Scientist: A tryptophan sits among charged residues on a strand of our target, the protein with UniProt accession O58714.

The target sequence is: MRVDLNSDLGESFGRYKLGLDEEVMKYITSANVACGWHAGDPLVMRKTVRLAKENDVQVGAHPGYPDLMGFGRRYMKLTPEEARNYILYQVGALYAFAKAEGLELQHVKPHGALYNAMVKEEDLARAVIEGILDFDKDLILVTLSNSRVADIAEEMGLKVAHEVFADRAYNPDGTLVPRGRPGAVIEDKEEIAERVISMVKDGGIRAINGEWVDLKVDTICVHGDNPKAVEITSYIRKVLEEEGVKIVPMKEFI

The starting antibody Fv, numbered sequentially along each chain, is: VH: EVQLLESGGGLVQPGGSLRLSCAASGFTFSDYAMSWVRQAPGKGLEWVSSISGRSGKTYYADSVKGRFTISRDNSKNTLYLQMNSLRAEDTAVYYCAKDLRYYPSGYFDYWGQGTTVTVSS VL: QAVLTQPASLSASPGASASLTCTLRSGINVGTYEIYWYQQKPGSPPQYLLRYKSDSDKQQGSGVPSRFSGSKDASANAGILLISGLQSEDEADYYCMIWHSYAWVFGGGTKLTVL

Backbone model:
């Protein structure tokens, strides 16, 4: 069995510092690097790409809505043409820094409200996928496991990595329970570990109402925004290794 | 080979207490959810309680909430059921069951032989 | 009203097939539920047989013969356990089970007699 571990990084901006990038980079195989729209700036982007290179971590673009003030977490209505070109621009911008460090891009993982909106809006999903294909047909889209977005990407000839979240409760339909609702976020590391093992070895988990949800698992989202998140990420990696799961970049098996 | 052996059953008066044990062997105990299922004389099966392997998260049937406590000691490979405020309707054979999964999934793939609890004045 | 209803008894001949039903009460739909089936012989603990949600989402218990299979009858709001090629050792009590309202719920059981 093989899985990728991904995390959002490069989310500092100017004098503001977000996350423990150096610490979490030790435990992941894929870095989702902010592209300067929801977070990050050219200096942060270059530094983050270099840090990934130094840790043998694959680099992907983490494009979002143009919403620095809202950290890309507020829905913005886009035309298909806007969505397509916003993605192309942000992927291209990150690629410039990757190329400067002698690297290629592995993947694209949309950020925040954009990620969630694609699950619900097929025209938006197609436009984002077109923007990725305009840049490079060999990039891997990271999106919600077993989502309609994943199906659309495959129909359009884009490689897909199915993403799961061990620290988030699922609805029976495979969507995530919104943050802020009771039980939406799992914080106990042992419960998170049980969920990770279930997802990888048993192909699913129990939804918040107890029904089984089938999940395809190519990559697991992990966190590095504070010391507890890094501890949990380290524990997830340890537990997967103990269970005989190989932790390798998604490009090795997608 | 998976083996589950229940013990601690017996005769008790209403309002009394008993603690059941289930000794487990043949698998990595801490990695699997465990459950108690009971069967009153001449009646069908009734789920009582479950506990997750690693997290120790507990689940109870409404009929036993507040009176029964499920627990596990992973160092001794033993599952427990503490039964307080016992009632006549708690009279049953109590089975220990192993889940196929790390969480209570309903796949009770191995069962013990059961231990009998009789609540009678 | 019971969540799951099973007939108390069923008889069938060796070599024949038996169809054991597990009816969900009105207000809950069999289509969205995983139906678990257990066998219990006299004097023995229960044994897991199989789980059925759909033809693409089912699981056979370890060592359970393929002559045991699950299905659903949507018009009857019921899970079905089919036992083909009945053998005398299939004489047992059979229970269905679902996850409902944060609890595992068993049906009342069906005693299958093989004459």

Colleague: Every structure and binding change here is computed, with nothing measured in a lab.

Scientist: Does the VH R54Y + VL D57Y mutant hold the target more tightly?

Colleague: Seemingly not; its predicted grip stays just as poor. Tyrosines replace charges in CDR-H2 and CDR-L2, but neither design docks convincingly. The start remains the running best.

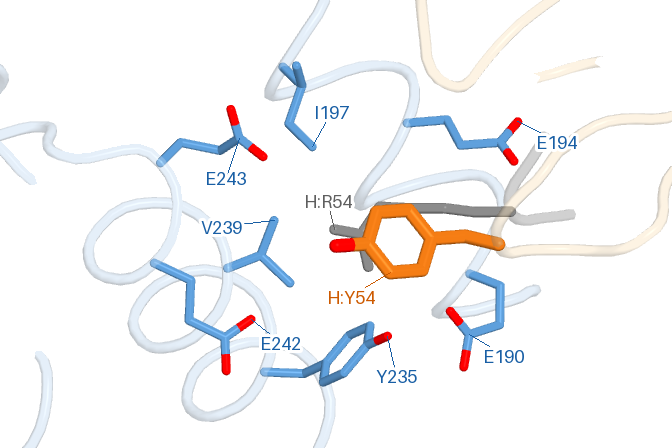
VH R54Y, old side chain gray and new orange, with target residues in blue, including Ile197, Glu242 and Glu243. Throughout, dashed lines are the polar contacts of just the one model drawn; some don't hold up in repeat predictions, and the text doesn't count them.

Scientist: Does VH Y103E + VL W99H compromise recognition?

Colleague: No, predicted recognition is equally weak. Both CDR3 loops trade a large aromatic for something more polar, and still no reliable placement emerges. Neither mutation is kept.

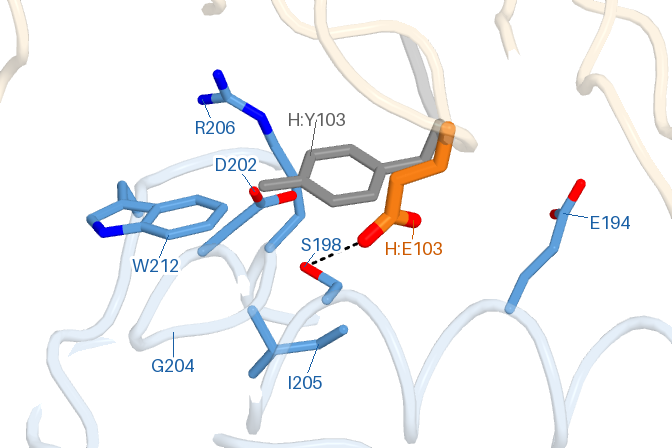
VH Y103E, with target Ser198, Asp202, Arg206 and Trp212.

Scientist: Tell me what VH S55G + VL S101R does to affinity.

Colleague: It raises predicted affinity greatly, giving a new running best. The binder now settles into place, though neither new residue keeps a target contact. Glycine may let CDR-H2 bend more favorably, but the contacts don't explain the gain.

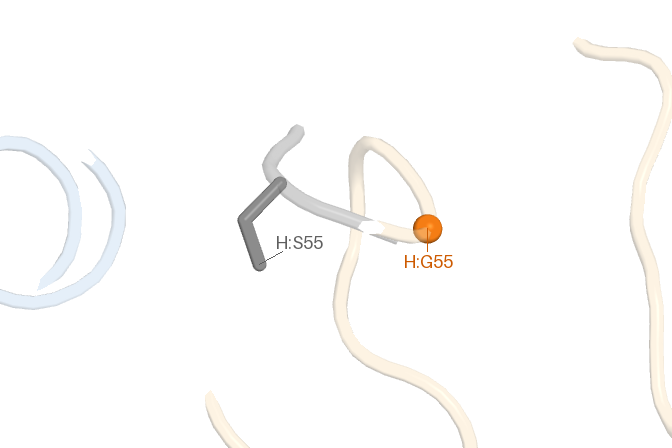
VH S55G, old binder overlaid on the new pose, with no target residue close enough to draw.

Scientist: Does VH R54K + Y103N tighten the hold?

Colleague: Seemingly not; the modelled grip loosens sharply, so both are dropped. VH Arg54 lay against target Ile197 and Val239, while VH Tyr103 met target Ser198 and made a backbone hydrogen bond to Asp202. The mutant has no dependable placement, perhaps because lysine and asparagine lack those broad, flat packing surfaces.

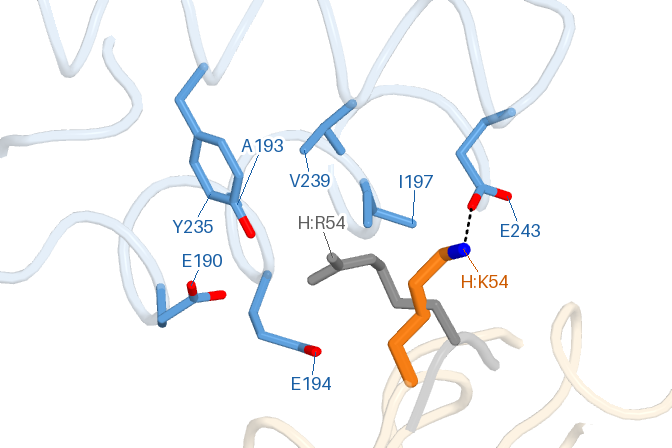
VH R54K, with target Ile197, Val239 and Glu243.

Scientist: Does VL D57R + R101S compromise recognition?

Colleague: No, predicted recognition improves, and both carry forward. VL Arg57 forms a salt bridge with target Asp214, where aspartate had no lasting contact. VL position 101 stays unengaged either way, hinting that VH Gly55 mattered more earlier.

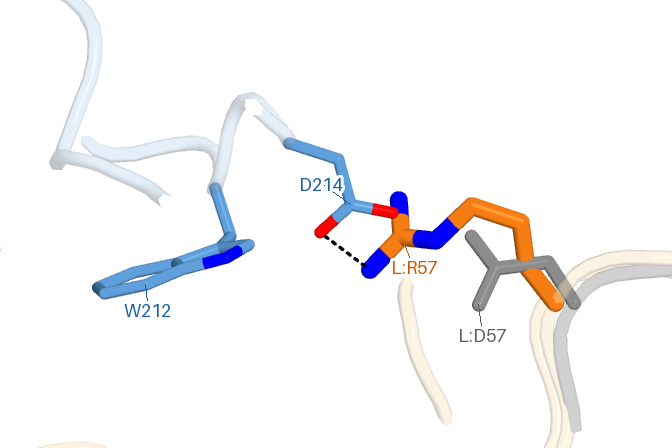
VL D57R, old binder overlaid on the new pose, with target Trp212 and Asp214.

Scientist: What does VH S105T + VL R57D do to affinity?

Colleague: It raises computed affinity, making this the running best. VH Ser105 had a backbone hydrogen bond to target Arg206; threonine instead rests against target Trp212. Its extra methyl may suit that ring, apparently outweighing the lost Asp214 bridge and VL Trp104's lost contact with Arg206, though neither mutation is tested alone.

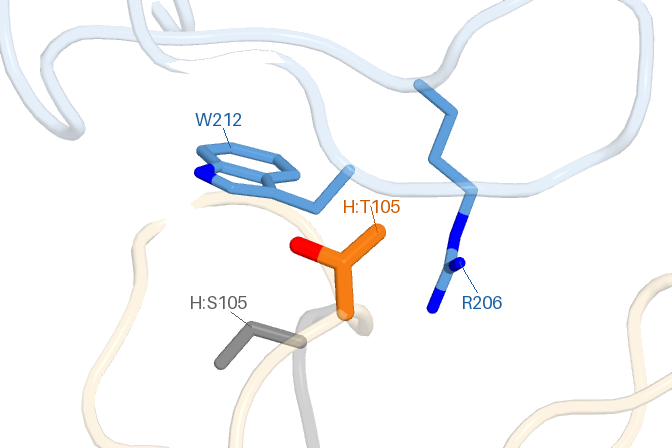
VH S105T, with target Arg206 and Trp212.

Scientist: Does VH R54Y + R101F + Y103D + VL W99Y hold on more tightly?

Colleague: Seemingly not; its predicted grip is far looser, and it is discarded. VH Arg54 bridged to target Glu242 and Glu243, VH Arg101 leaned on target Asp202 and Trp212, and VH Tyr103 and VL Trp99 both met target Arg206. Convincing docking now disappears. Removing two positive charges and adding a negative one probably suits this acidic patch badly.

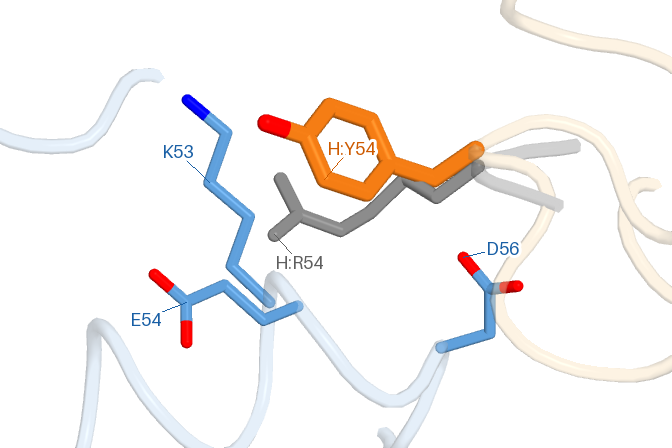
VH R54Y, old binder overlaid on the new pose, with target Lys53, Glu54 and Asp56.

Scientist: Does VH R101D + T105Y compromise recognition?

Colleague: Yes, severely in the prediction, so the running best stands. Both old residues pressed against target Trp212, and the mutant finds no reliable placement. Aspartate may repel target Asp202, and tyrosine may be too bulky for threonine's space.

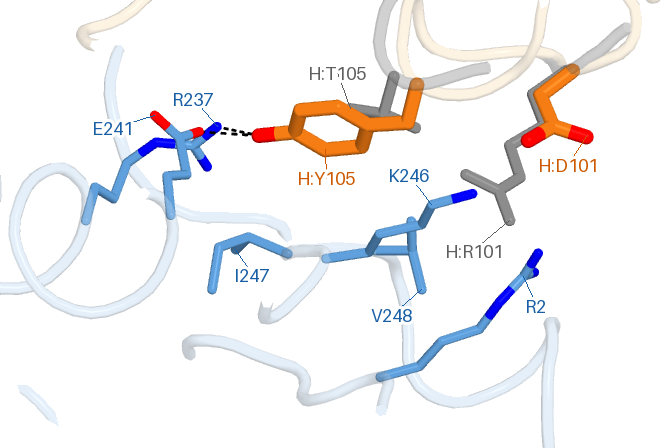
VH R101D + T105Y, old binder overlaid on the new pose, with target Arg237, Glu241 and Lys246.

Scientist: Tell me what VH S35H + Y59E + T105S + VL Y102S does to affinity.

Colleague: It raises expected affinity, and all four join the running best. VH Glu59 gains a salt bridge to target Arg206, where tyrosine was unengaged. VH Ser105 gives up the Trp212 contact, VL Ser102 loses a faint touch on target Ile208, and VH position 35 stays out of steady contact. The bridge is a plausible cause, but isn't isolated.

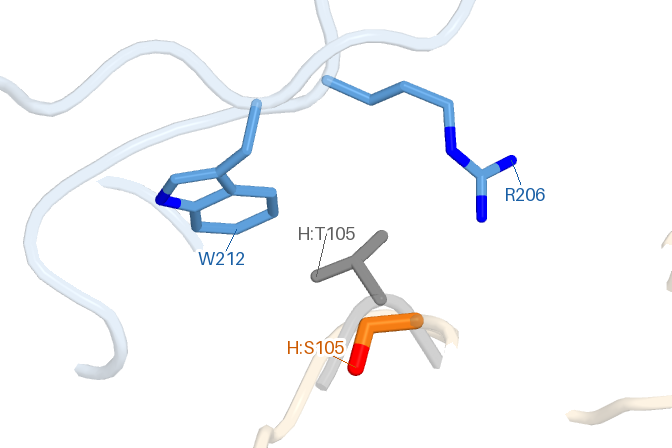
VH T105S, with target Arg206 and Trp212.

Scientist: Does VH E59Y + S105T + VL S101D grip more tightly?

Colleague: Seemingly not; the modelled grip loosens slightly, and it isn't kept. VH Thr105 regains target Trp212 while VH Tyr59 forfeits the Arg206 bridge, perhaps a nearly even trade. VL position 101 still has no steady partner.

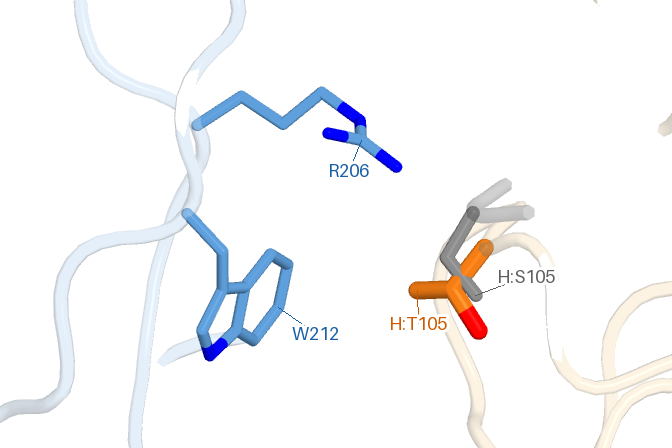
VH S105T, with target Arg206 and Trp212.

Scientist: Does VH R54M + R101M compromise recognition?

Colleague: Yes, predicted recognition is far worse, so the arginines stay. VH Arg54's bridges to target Glu242 and Glu243 vanish, as does VH Arg101's contact with Asp202 and Trp212. The binder relocates, with VH Met54 grazing target Asp56 and VH Met101 against target Glu252. Methionine is long but neutral, suggesting that length alone is insufficient.

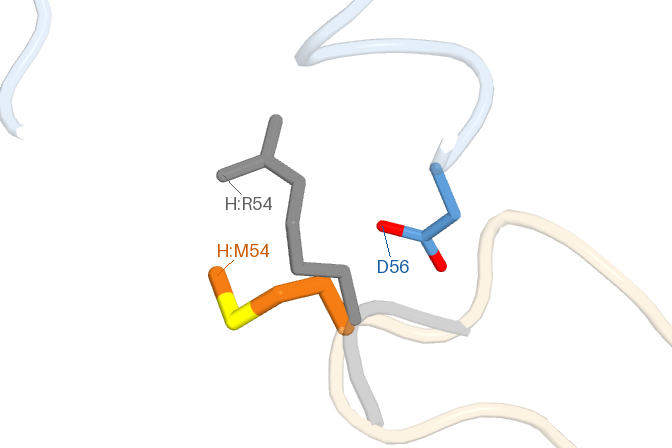
VH R54M, old binder overlaid on the new pose, with target Asp56.

Scientist: What does VH Y102V do to affinity?

Colleague: It leaves predicted affinity about unchanged, and tyrosine stays. Valine loses the hydrogen bond to target Glu194 and contact with Lys201, but keeps Ile197 and the backbone bond to Asp202, and adds Ser198. VH Ser52 and Arg54 gain contacts with Glu194, possibly compensating, while VH Tyr103 lets go of Ser198 and Asp202, and Arg54 stops packing against Glu243.

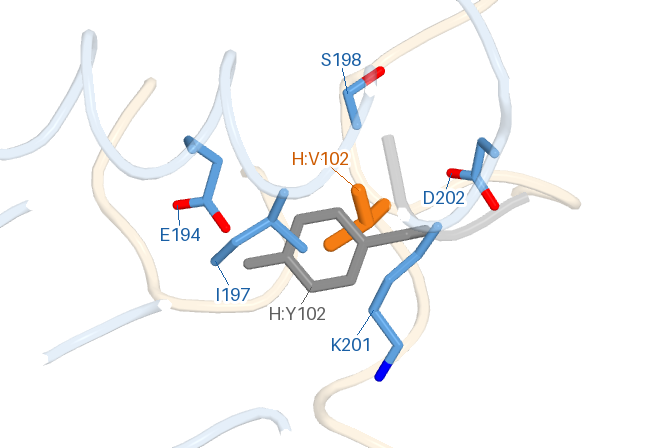
VH Y102V, with target Glu194, Ile197, Ser198, Lys201 and Asp202.

Scientist: Does VH E59Y + VL T32N + VL S102D hold on more tightly?

Colleague: Seemingly not; its computed grip stays similar, and the running best stands. The Arg206 bridge goes, VL Asn32 brushes target Glu211 as threonine did, and VL position 102 stays unengaged. VL Asp57 nears the like-charged target Asp214, and VH Arg54 loses packing against Glu243. New contacts may compensate: Arg54 bridges to target Glu190, and VL Trp104 meets Arg206.

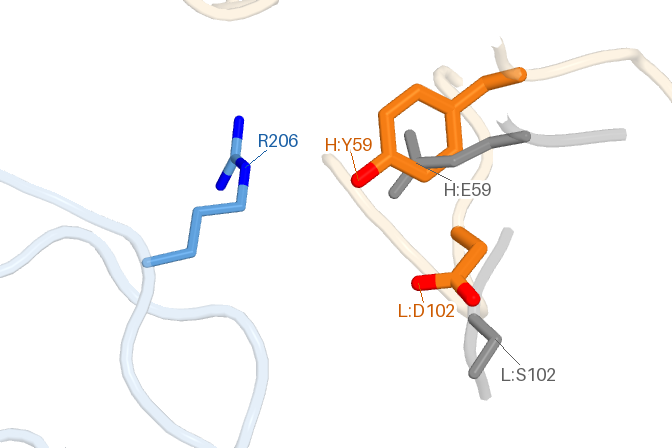
VH E59Y + VL S102D, with target Arg206.

Scientist: Does VH E59Y + VL K53Y compromise recognition?

Colleague: Yes, predicted recognition falls steeply, and both are dropped. VH Glu59's bridge to target Arg206 and VL Lys53's to target Glu211 disappear. The binder shifts, leaving the tyrosines skimming target Arg237 and Met1, respectively. Other mutants tolerate E59Y fairly well, so losing the lysine is the likelier cause.

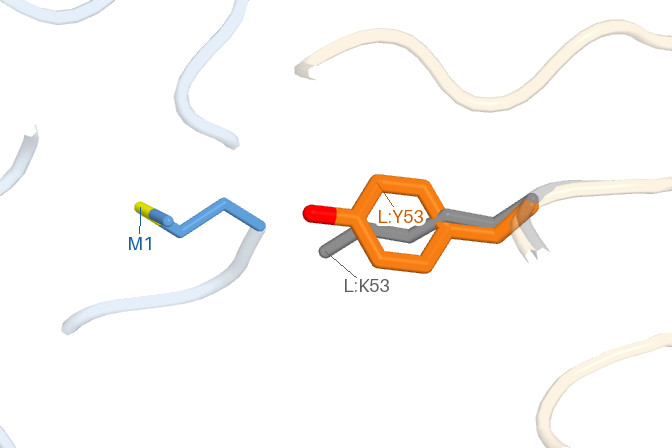
VL K53Y, old binder overlaid on the new pose, with target Met1.

Scientist: Which design comes out best overall?

Colleague: VH S35H + S55G + Y59E + VL Y102S, predicted to bind far better than the start, with a confidently modelled interface: VH: EVQLLESGGGLVQPGGSLRLSCAASGFTFSDYAMHWVRQAPGKGLEWVSSISGRGGKTEYADSVKGRFTISRDNSKNTLYLQMNSLRAEDTAVYYCAKDLRYYPSGYFDYWGQGTTVTVSS VL: QAVLTQPASLSASPGASASLTCTLRSGINVGTYEIYWYQQKPGSPPQYLLRYKSDSDKQQGSGVPSRFSGSKDASANAGILLISGLQSEDEADYYCMIWHSSAWVFGGGTKLTVL

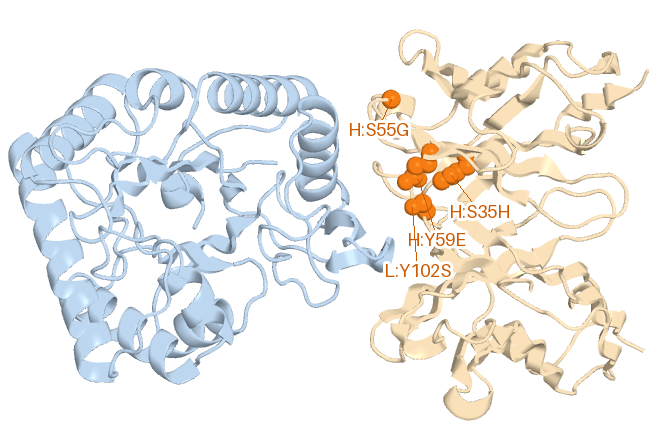
The final complex, target pale blue and binder pale orange, with side chains that differ from the start as orange spheres.

Scientist: So what does this target want from a binder?

Colleague: The predictions favor positive side chains facing its acids: VH Arg54 at target Glu242 and Glu243, VH Arg101 against Asp202 and Trp212, and VL Lys53 at Glu211. Around target Arg206 they favor the aromatics VH Tyr103 and VL Trp99, with VH Glu59 an optional partner. Glycine at VH 55 seems to help indirectly. VH 102 accepts tyrosine or valine, both keeping the backbone bond to target Asp202, and VH 105 accepts serine or threonine. They disfavor replacing those basic residues, shrinking VH Tyr103 to a small polar residue, or adding a ring at VH 105, though each warning comes from combined mutations.